# Swapping residues on a nanobody against a Methanocella RNA-binding protein

The target was an RNA-binding protein from Methanocella conradii, possibly a single domain of it.

Target sequence: MCELAVFINENGTSRRVARSIVRAEAGGGCTSLLGSGGTVIKIEGAIIVRLDVIENELMLEMLNKSKP

Starting nanobody, numbered sequentially along the chain: QVQLVESGGGLVQAGGSLRLSCAVSGRTFSTALFGWFRQAPGKEREFVATILVRYNITLYADSVKGRFTISRDTAKNMVFLQMNSLKIEDTALYYCAVRNDDGPEIDDDPSSFGYWGQGTQVTVSS

A model of the two together, with the target as the first chain:
Amino acid sequence: MCELAVFINENGTSRRVARSIVRAEAGGGCTSLLGSGGTVIKIEGAIIVRLDVIENELMLEMLNKSKP
Amino acid sequence: QVQLVESGGGLVQAGGSLRLSCAVSGRTFSTALFGWFRQAPGKEREFVATILVRYNITLYADSVKGRFTISRDTAKNMVFLQMNSLKIEDTALYYCAVRNDDGPEIDDDPSSFGYWGQGTQVTVSS
Repeated sequence: MCELAVFINENGTSRRVARSIVRAEAGGGCTSLLGSGGTVIKIEGAIIVRLDVIENELMLEMLNKSKP
Repeated sequence: QVQLVESGGGLVQAGGSLRLSCAVSGRTFSTALFGWFRQAPGKEREFVATILVRYNITLYADSVKGRFTISRDTAKNMVFLQMNSLKIEDTALYYCAVRNDDGPEIDDDPSSFGYWGQGTQVTVSS
């Protein structure tokens, strides 16, 4: 079973924010992650920017926090 | 001295709502991982929800997802738990806790949390 490590890339710096992830869904300005143990992680304002199946890594970026 | 003070508990009918608050002092708020945990009589303390403040990353126990929402107010150094559609099984003493380290990874393991409040009671009646 391939389980993903999830990173947020912010200004060239990547930080691992979750591991053991088996599902990721993006929509409505939010990314949801399902852990292999059934836990649900929600990240508002995050988009999926890269999936690397060789390294089992999912890269997210935070949306620009500027608003009108 | 890290201090966590919970409030907002009480008696509520099944199907009702409550909002718990946790006031936090004595440490940096913006890099913290906070959590709500609960303990019913005769049971082990269980994870409810955690929040990594920096990215607003939230993690929920399966038993509360869709009903409970953890949130934060960085201006007031507060963490909240909005509890909707309450069930009798939600009756417990609810604790606010914070992880001692500033790592960026979300976590639900109570052993990672070094500071705990004294708890606020939530009682759900039929």

All structures and binding outcomes here are computed predictions, with no affinity measurements behind them.

## CDR3 and the target's arginines

Round 1 tried E105D in the binder's CDR3, where the glutamate formed salt bridges with the target's R16 and R19 and packed against V17 and R19. Introducing E105D was predicted to lower binding sharply, and the variant could not be placed reliably on the target. Aspartate keeps the charge but is a methylene shorter, so reach probably mattered. The starting design remained the parent, the best design so far and the base for the next swap.

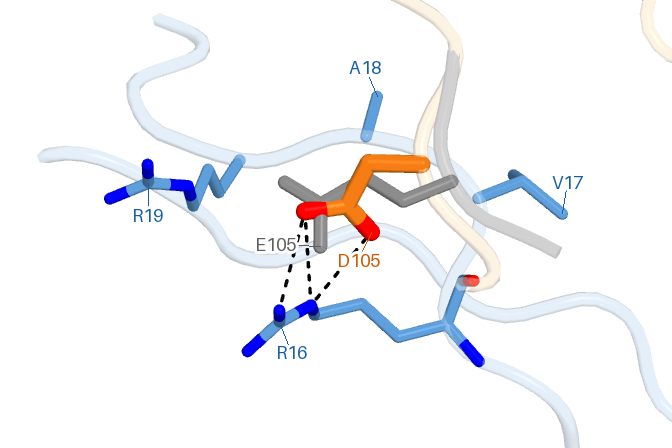
E105D beside target R16, V17, A18 and R19, with the old side chain in gray, the new one in orange and target residues in blue. Dashes in these pictures mark polar contacts in a single prediction; the text counts only contacts that most of the models share.

Round 2 replaced the same arginine-paired glutamate with valine, E105V. The model indicated severely impaired binding, again without a trustworthy pose. A short, branched hydrocarbon has nothing to offer the arginines' charged tips, which likely contributed. The binder kept E105.

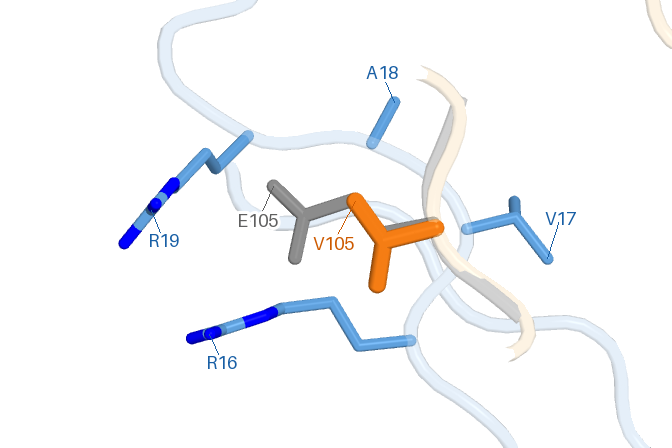
E105V laid onto the parent's pose, with target R16, V17, A18 and R19.

## Strand pairing and its surroundings

Round 3 tested T58S in CDR2, where the binder's threonine made a backbone-to-backbone hydrogen bond with K42 on a target strand. Incorporating T58S was predicted to boost affinity, and this variant became the parent. Serine kept the bond, while the binder's framework residue Y60 began packing against K42. Removing a methyl group may have let the strands settle a little differently.

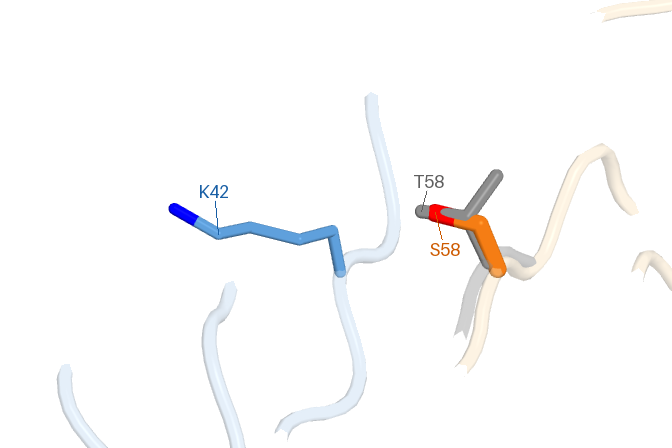
T58S next to target K42.

Round 4 made G103D, at a CDR3 glycine with no lasting contact with the target. The change seemed to hurt predicted binding and was dropped. Aspartate found no steady partner either, and the losses appeared elsewhere: the binder's S58 and Y60 lost their backbone bonds to target K42 and V40, and Y60 stopped packing on K42. The loop may need glycine's flexibility, or may tolerate another acid poorly.

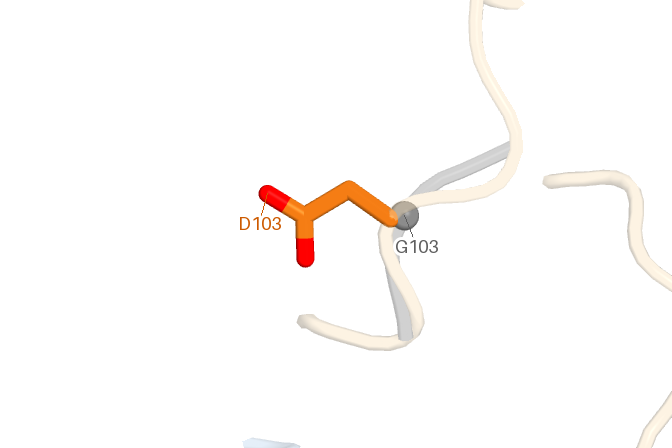
G103D, with no target residue close enough to be drawn.

Round 5 brought Y55W to CDR2. In the parent, the tyrosine lay against target I8 and V17 and hydrogen-bonded to E10 and R15. Introducing tryptophan was predicted to raise binding, so W55 joined S58 in the new parent. It kept a hydrogen bond to E10, lost the one to R15, and packed across I8, R15, V17 and M62. The broader indole plausibly covered this largely nonpolar patch better, although tyrosine had reached the same residues in the starting design. The gain came despite binder L59 leaving target T39 and binder Y60 leaving target K42.

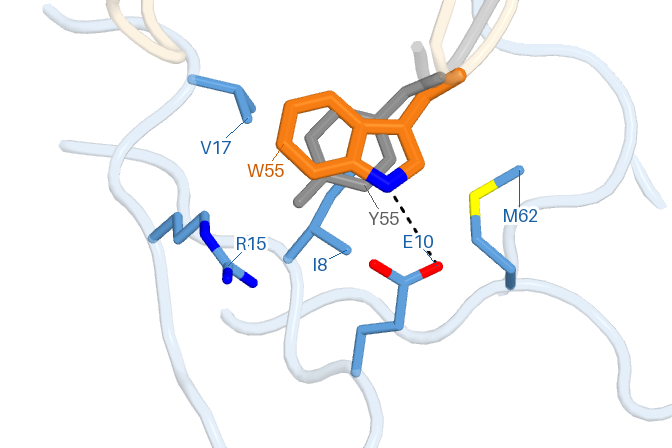
Y55W among target I8, E10, R15, V17 and M62.

## The stretch from R15 to R19

Round 6 revisited E105D with S58 and W55 in place, the binder's glutamate still bridging target R16 and R19. The model again reported greatly impaired binding and settled on no dependable pose. The CDR2 swaps apparently could not make up for the shorter acid, and E105 stayed.

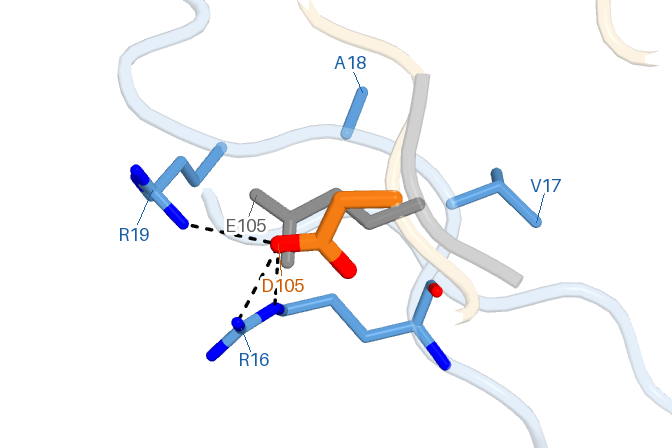
E105D in the W55 background, with target R16, V17, A18 and R19.

Round 7 moved next door with P104E, replacing a binder proline that rested against target R15. Incorporating P104E was expected to reduce affinity, and it was not kept. Yet the glutamate preserved the packing and added a salt bridge to R15, while binder Y60 regained target K42. The contacts alone do not explain the decline. Proline restricts the backbone, and an exposed ion pair may have been poor compensation for a looser loop.

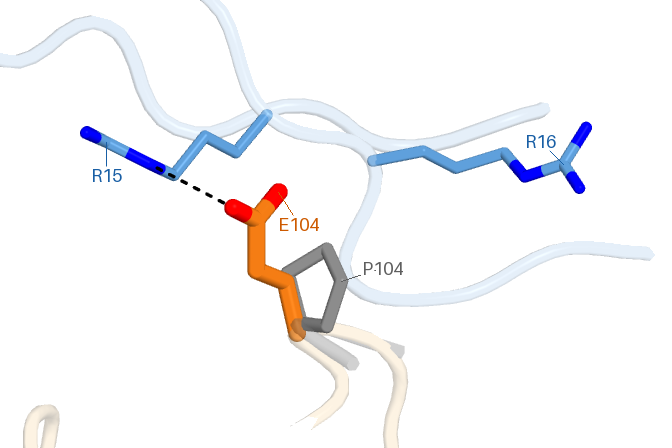
P104E beside target R15 and R16.

Round 8 tried E105T, removing the binder's carboxylate from target R16 and R19. The change appeared to hurt modelled binding, though less than aspartate or valine had, and the parent stood. Threonine hydrogen-bonded to the backbone of R16, made a backbone-to-backbone bond there too, and packed on V17 and A18. Binder L59 also recovered target T39. The new bonds probably softened the loss of the salt bridges without replacing them.

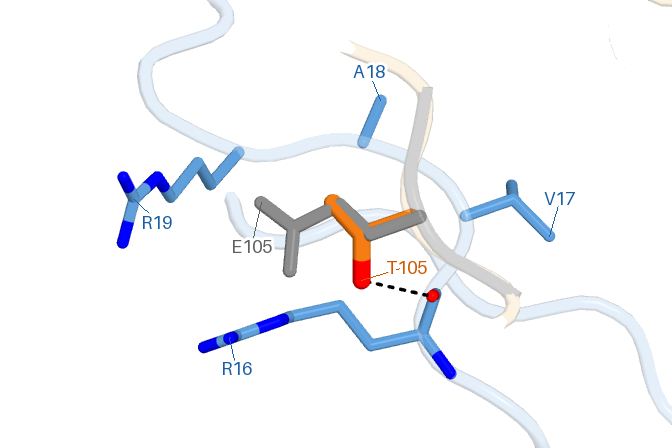
E105T with target R16, V17, A18 and R19.

Round 9 put threonine in place of the binder proline leaning on target R15. Introducing P104T was predicted to lower binding, so proline stayed. T104 still packed on R15 and gained a hydrogen bond to the backbone of target R16, and binder L59 touched target T39 again. As in round 7, extra contacts accompanied a weaker prediction, consistent with proline's value lying in loop shape.

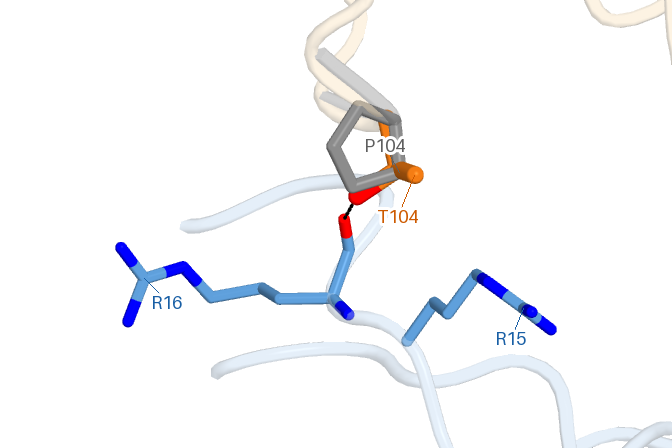
P104T beside target R15 and R16.

## The strand edge at K42

Round 10 tested S58T, restoring the original residue where the binder's serine paired with the backbone of target K42. The model pointed to impaired binding, and S58 was retained. Threonine kept the pairing and added another hydrogen bond to the K42 backbone, while binder L59 picked up target T39. The result agreed with round 3, but these contacts give no reason for it.

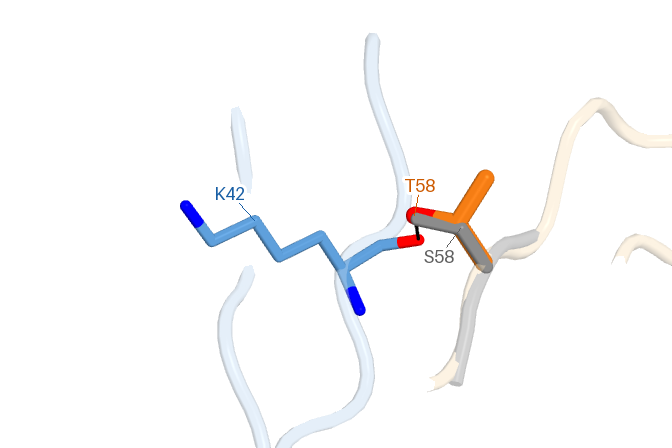
S58T next to target K42.

## CDR3 around V17

Round 11 used E105G to strip away the binder side chain that engaged target R16, V17 and R19. Incorporating glycine was predicted to reduce affinity steeply, and the swap was discarded. G105 only grazed R16 and V17. Renewed packing of binder L59 on target T39 and binder Y60 on target K42 did not rescue it. Together with the other swaps here, this suggested a need for both glutamate's charge and its length.

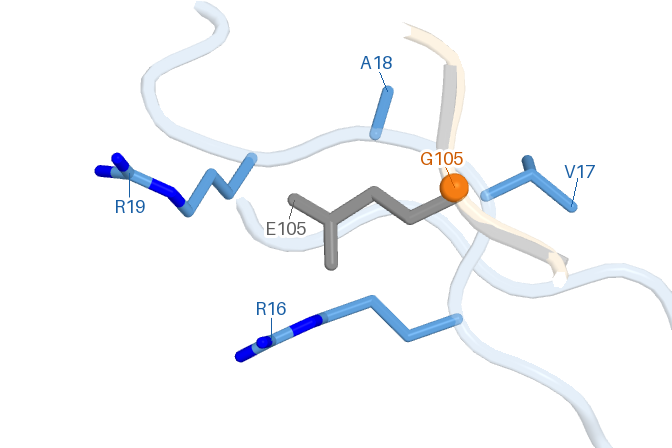
E105G with target R16, V17, A18 and R19.

Round 12 tried P104A at the binder's contact with target R15. The change seemed to hurt computed binding, leaving the parent as it was. Alanine still packed against R15, and no contact was lost elsewhere. Charged, polar and small nonpolar replacements had now all fallen short, which favored the idea that proline's ring held CDR3 in a useful conformation.

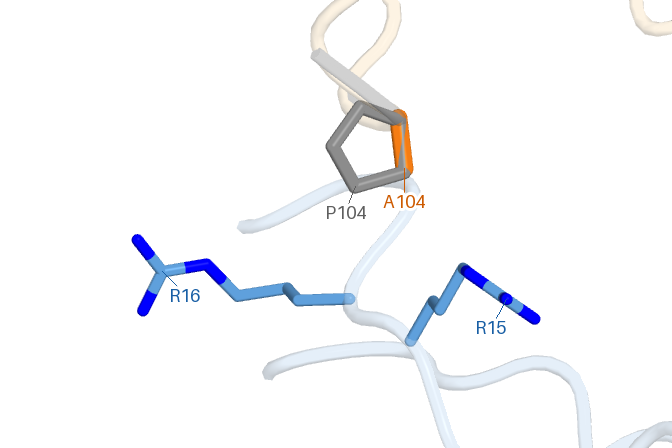
P104A beside target R15 and R16.

Round 13 turned to I106N. The binder's isoleucine made a backbone-to-backbone hydrogen bond with target V17 and nestled against A18 and I41. Introducing asparagine was predicted to lower binding drastically, with no convincing bound arrangement, so I106 stayed. A polar amide is costly to bury against hydrocarbon side chains, which is the likely explanation.

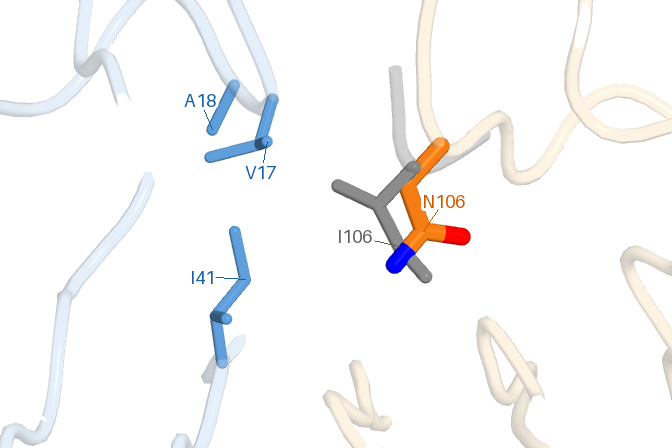
I106N laid onto the parent's pose, with target V17, A18 and I41.

Round 14 tested I106L, exchanging the binder isoleucine on target A18 and I41 for its isomer. Modelled binding was essentially unaltered, and the parent was kept. Leucine held the backbone bond to V17 and the packing on I41 but gave up A18. Elsewhere, binder I57 reached target I8 and binder Y60 met target K42. Set against asparagine, this implied that nonpolar bulk mattered more than exact branching.

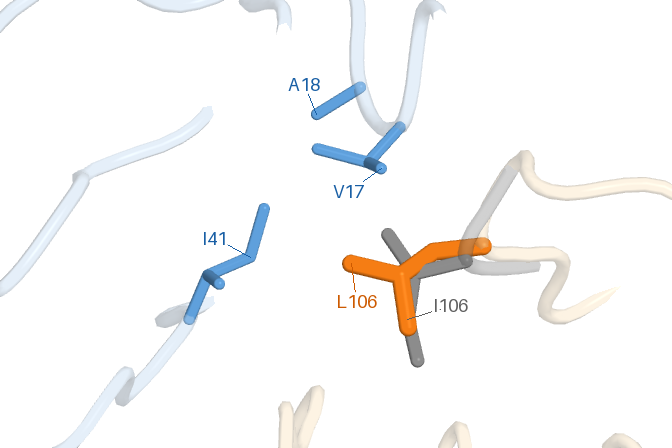
I106L with target V17, A18 and I41.

## CDR2 along T39 to I43

Round 15 made L59T, at a binder leucine that packed on target I41. Incorporating L59T was predicted to boost affinity, and it was carried forward with S58 and W55. Threonine still touched I41, and the new contacts arose around it. The binder's framework F47 packed on target T39, its CDR3 residue D108 hydrogen-bonded to T39, and its E105 added packing on target R16. A smaller side chain that suits strands may have let these neighbors draw closer.

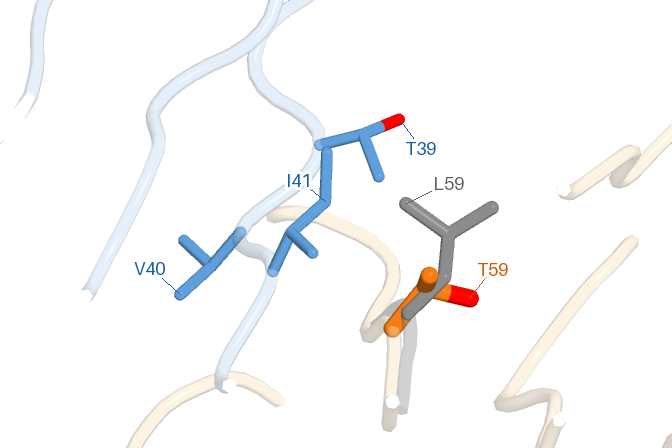
L59T beside target T39, V40 and I41.

Round 16 repeated S58T, now next to T59, with the binder's serine still bonded to the backbone of target K42. This time the change seemed to do little or nothing to predicted binding, and S58 stayed. Threonine made the same backbone bond. Serine's earlier advantage therefore appeared to depend on its surroundings, perhaps on having leucine at position 59.

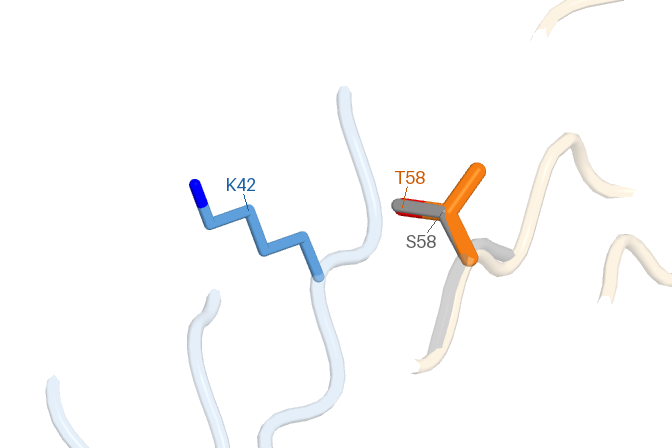
S58T in the T59 background, next to target K42.

Round 17 tried I57L, where the binder's isoleucine sat against target V17 and I43. Introducing leucine was predicted to leave binding about where it was, so the parent held. L57 kept those contacts and added I41. Binder S58 gained a further hydrogen bond to the backbone of target K42, while binder D108 lost its bond to target T39. The gains and the loss may have roughly cancelled, with either isomer suiting this nonpolar surface.

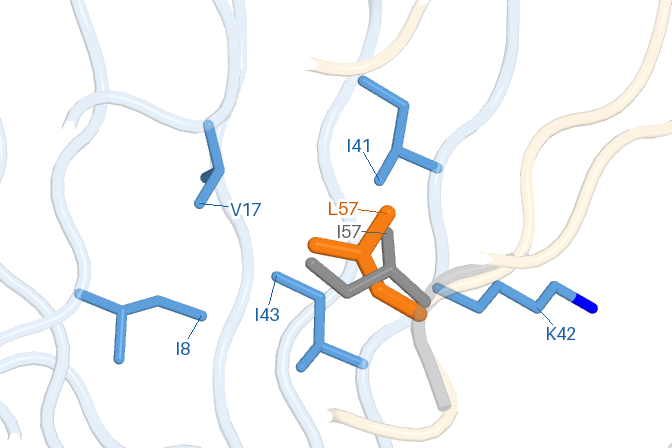
I57L among target I8, V17, I41, K42 and I43.

## The whole interface

The best design came from round 15 and carried Y55W, T58S and L59T. It was predicted to bind far better than the starting nanobody, with a confidently modelled interface.

Final sequence: QVQLVESGGGLVQAGGSLRLSCAVSGRTFSTALFGWFRQAPGKEREFVATILVRWNISTYADSVKGRFTISRDTAKNMVFLQMNSLKIEDTALYYCAVRNDDGPEIDDDPSSFGYWGQGTQVTVSS

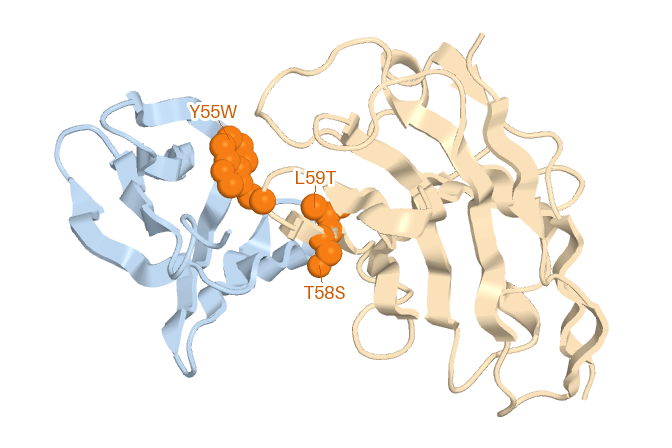
The final complex, with the target in pale blue, the binder in pale orange and side chains that differ from the start as orange spheres.

The predictions favor a binder that pairs its backbone with the target's strands, through positions 58 and 60 at target K42 and V40, and through position 106 at V17. Around that frame, they favor tryptophan at binder 55 over target I8, R15, V17 and M62, and isoleucine or leucine at 57 and 106. Threonine was preferred to leucine at 59, after which serine and threonine served about equally at 58. The final model also paired binder R54 with target E10, rested binder K65 on V40, and brought binder F47 and D108 to T39, though none of these was swapped.

In CDR3, the predictions strongly favor a full-length glutamate at 105 for target R16 and R19, preceded by glycine at 103 and proline at 104. They argue against shortening or neutralizing that glutamate, placing a polar amide at 106, adding an acid at 103, or trading the proline for an extra hydrogen bond or salt bridge.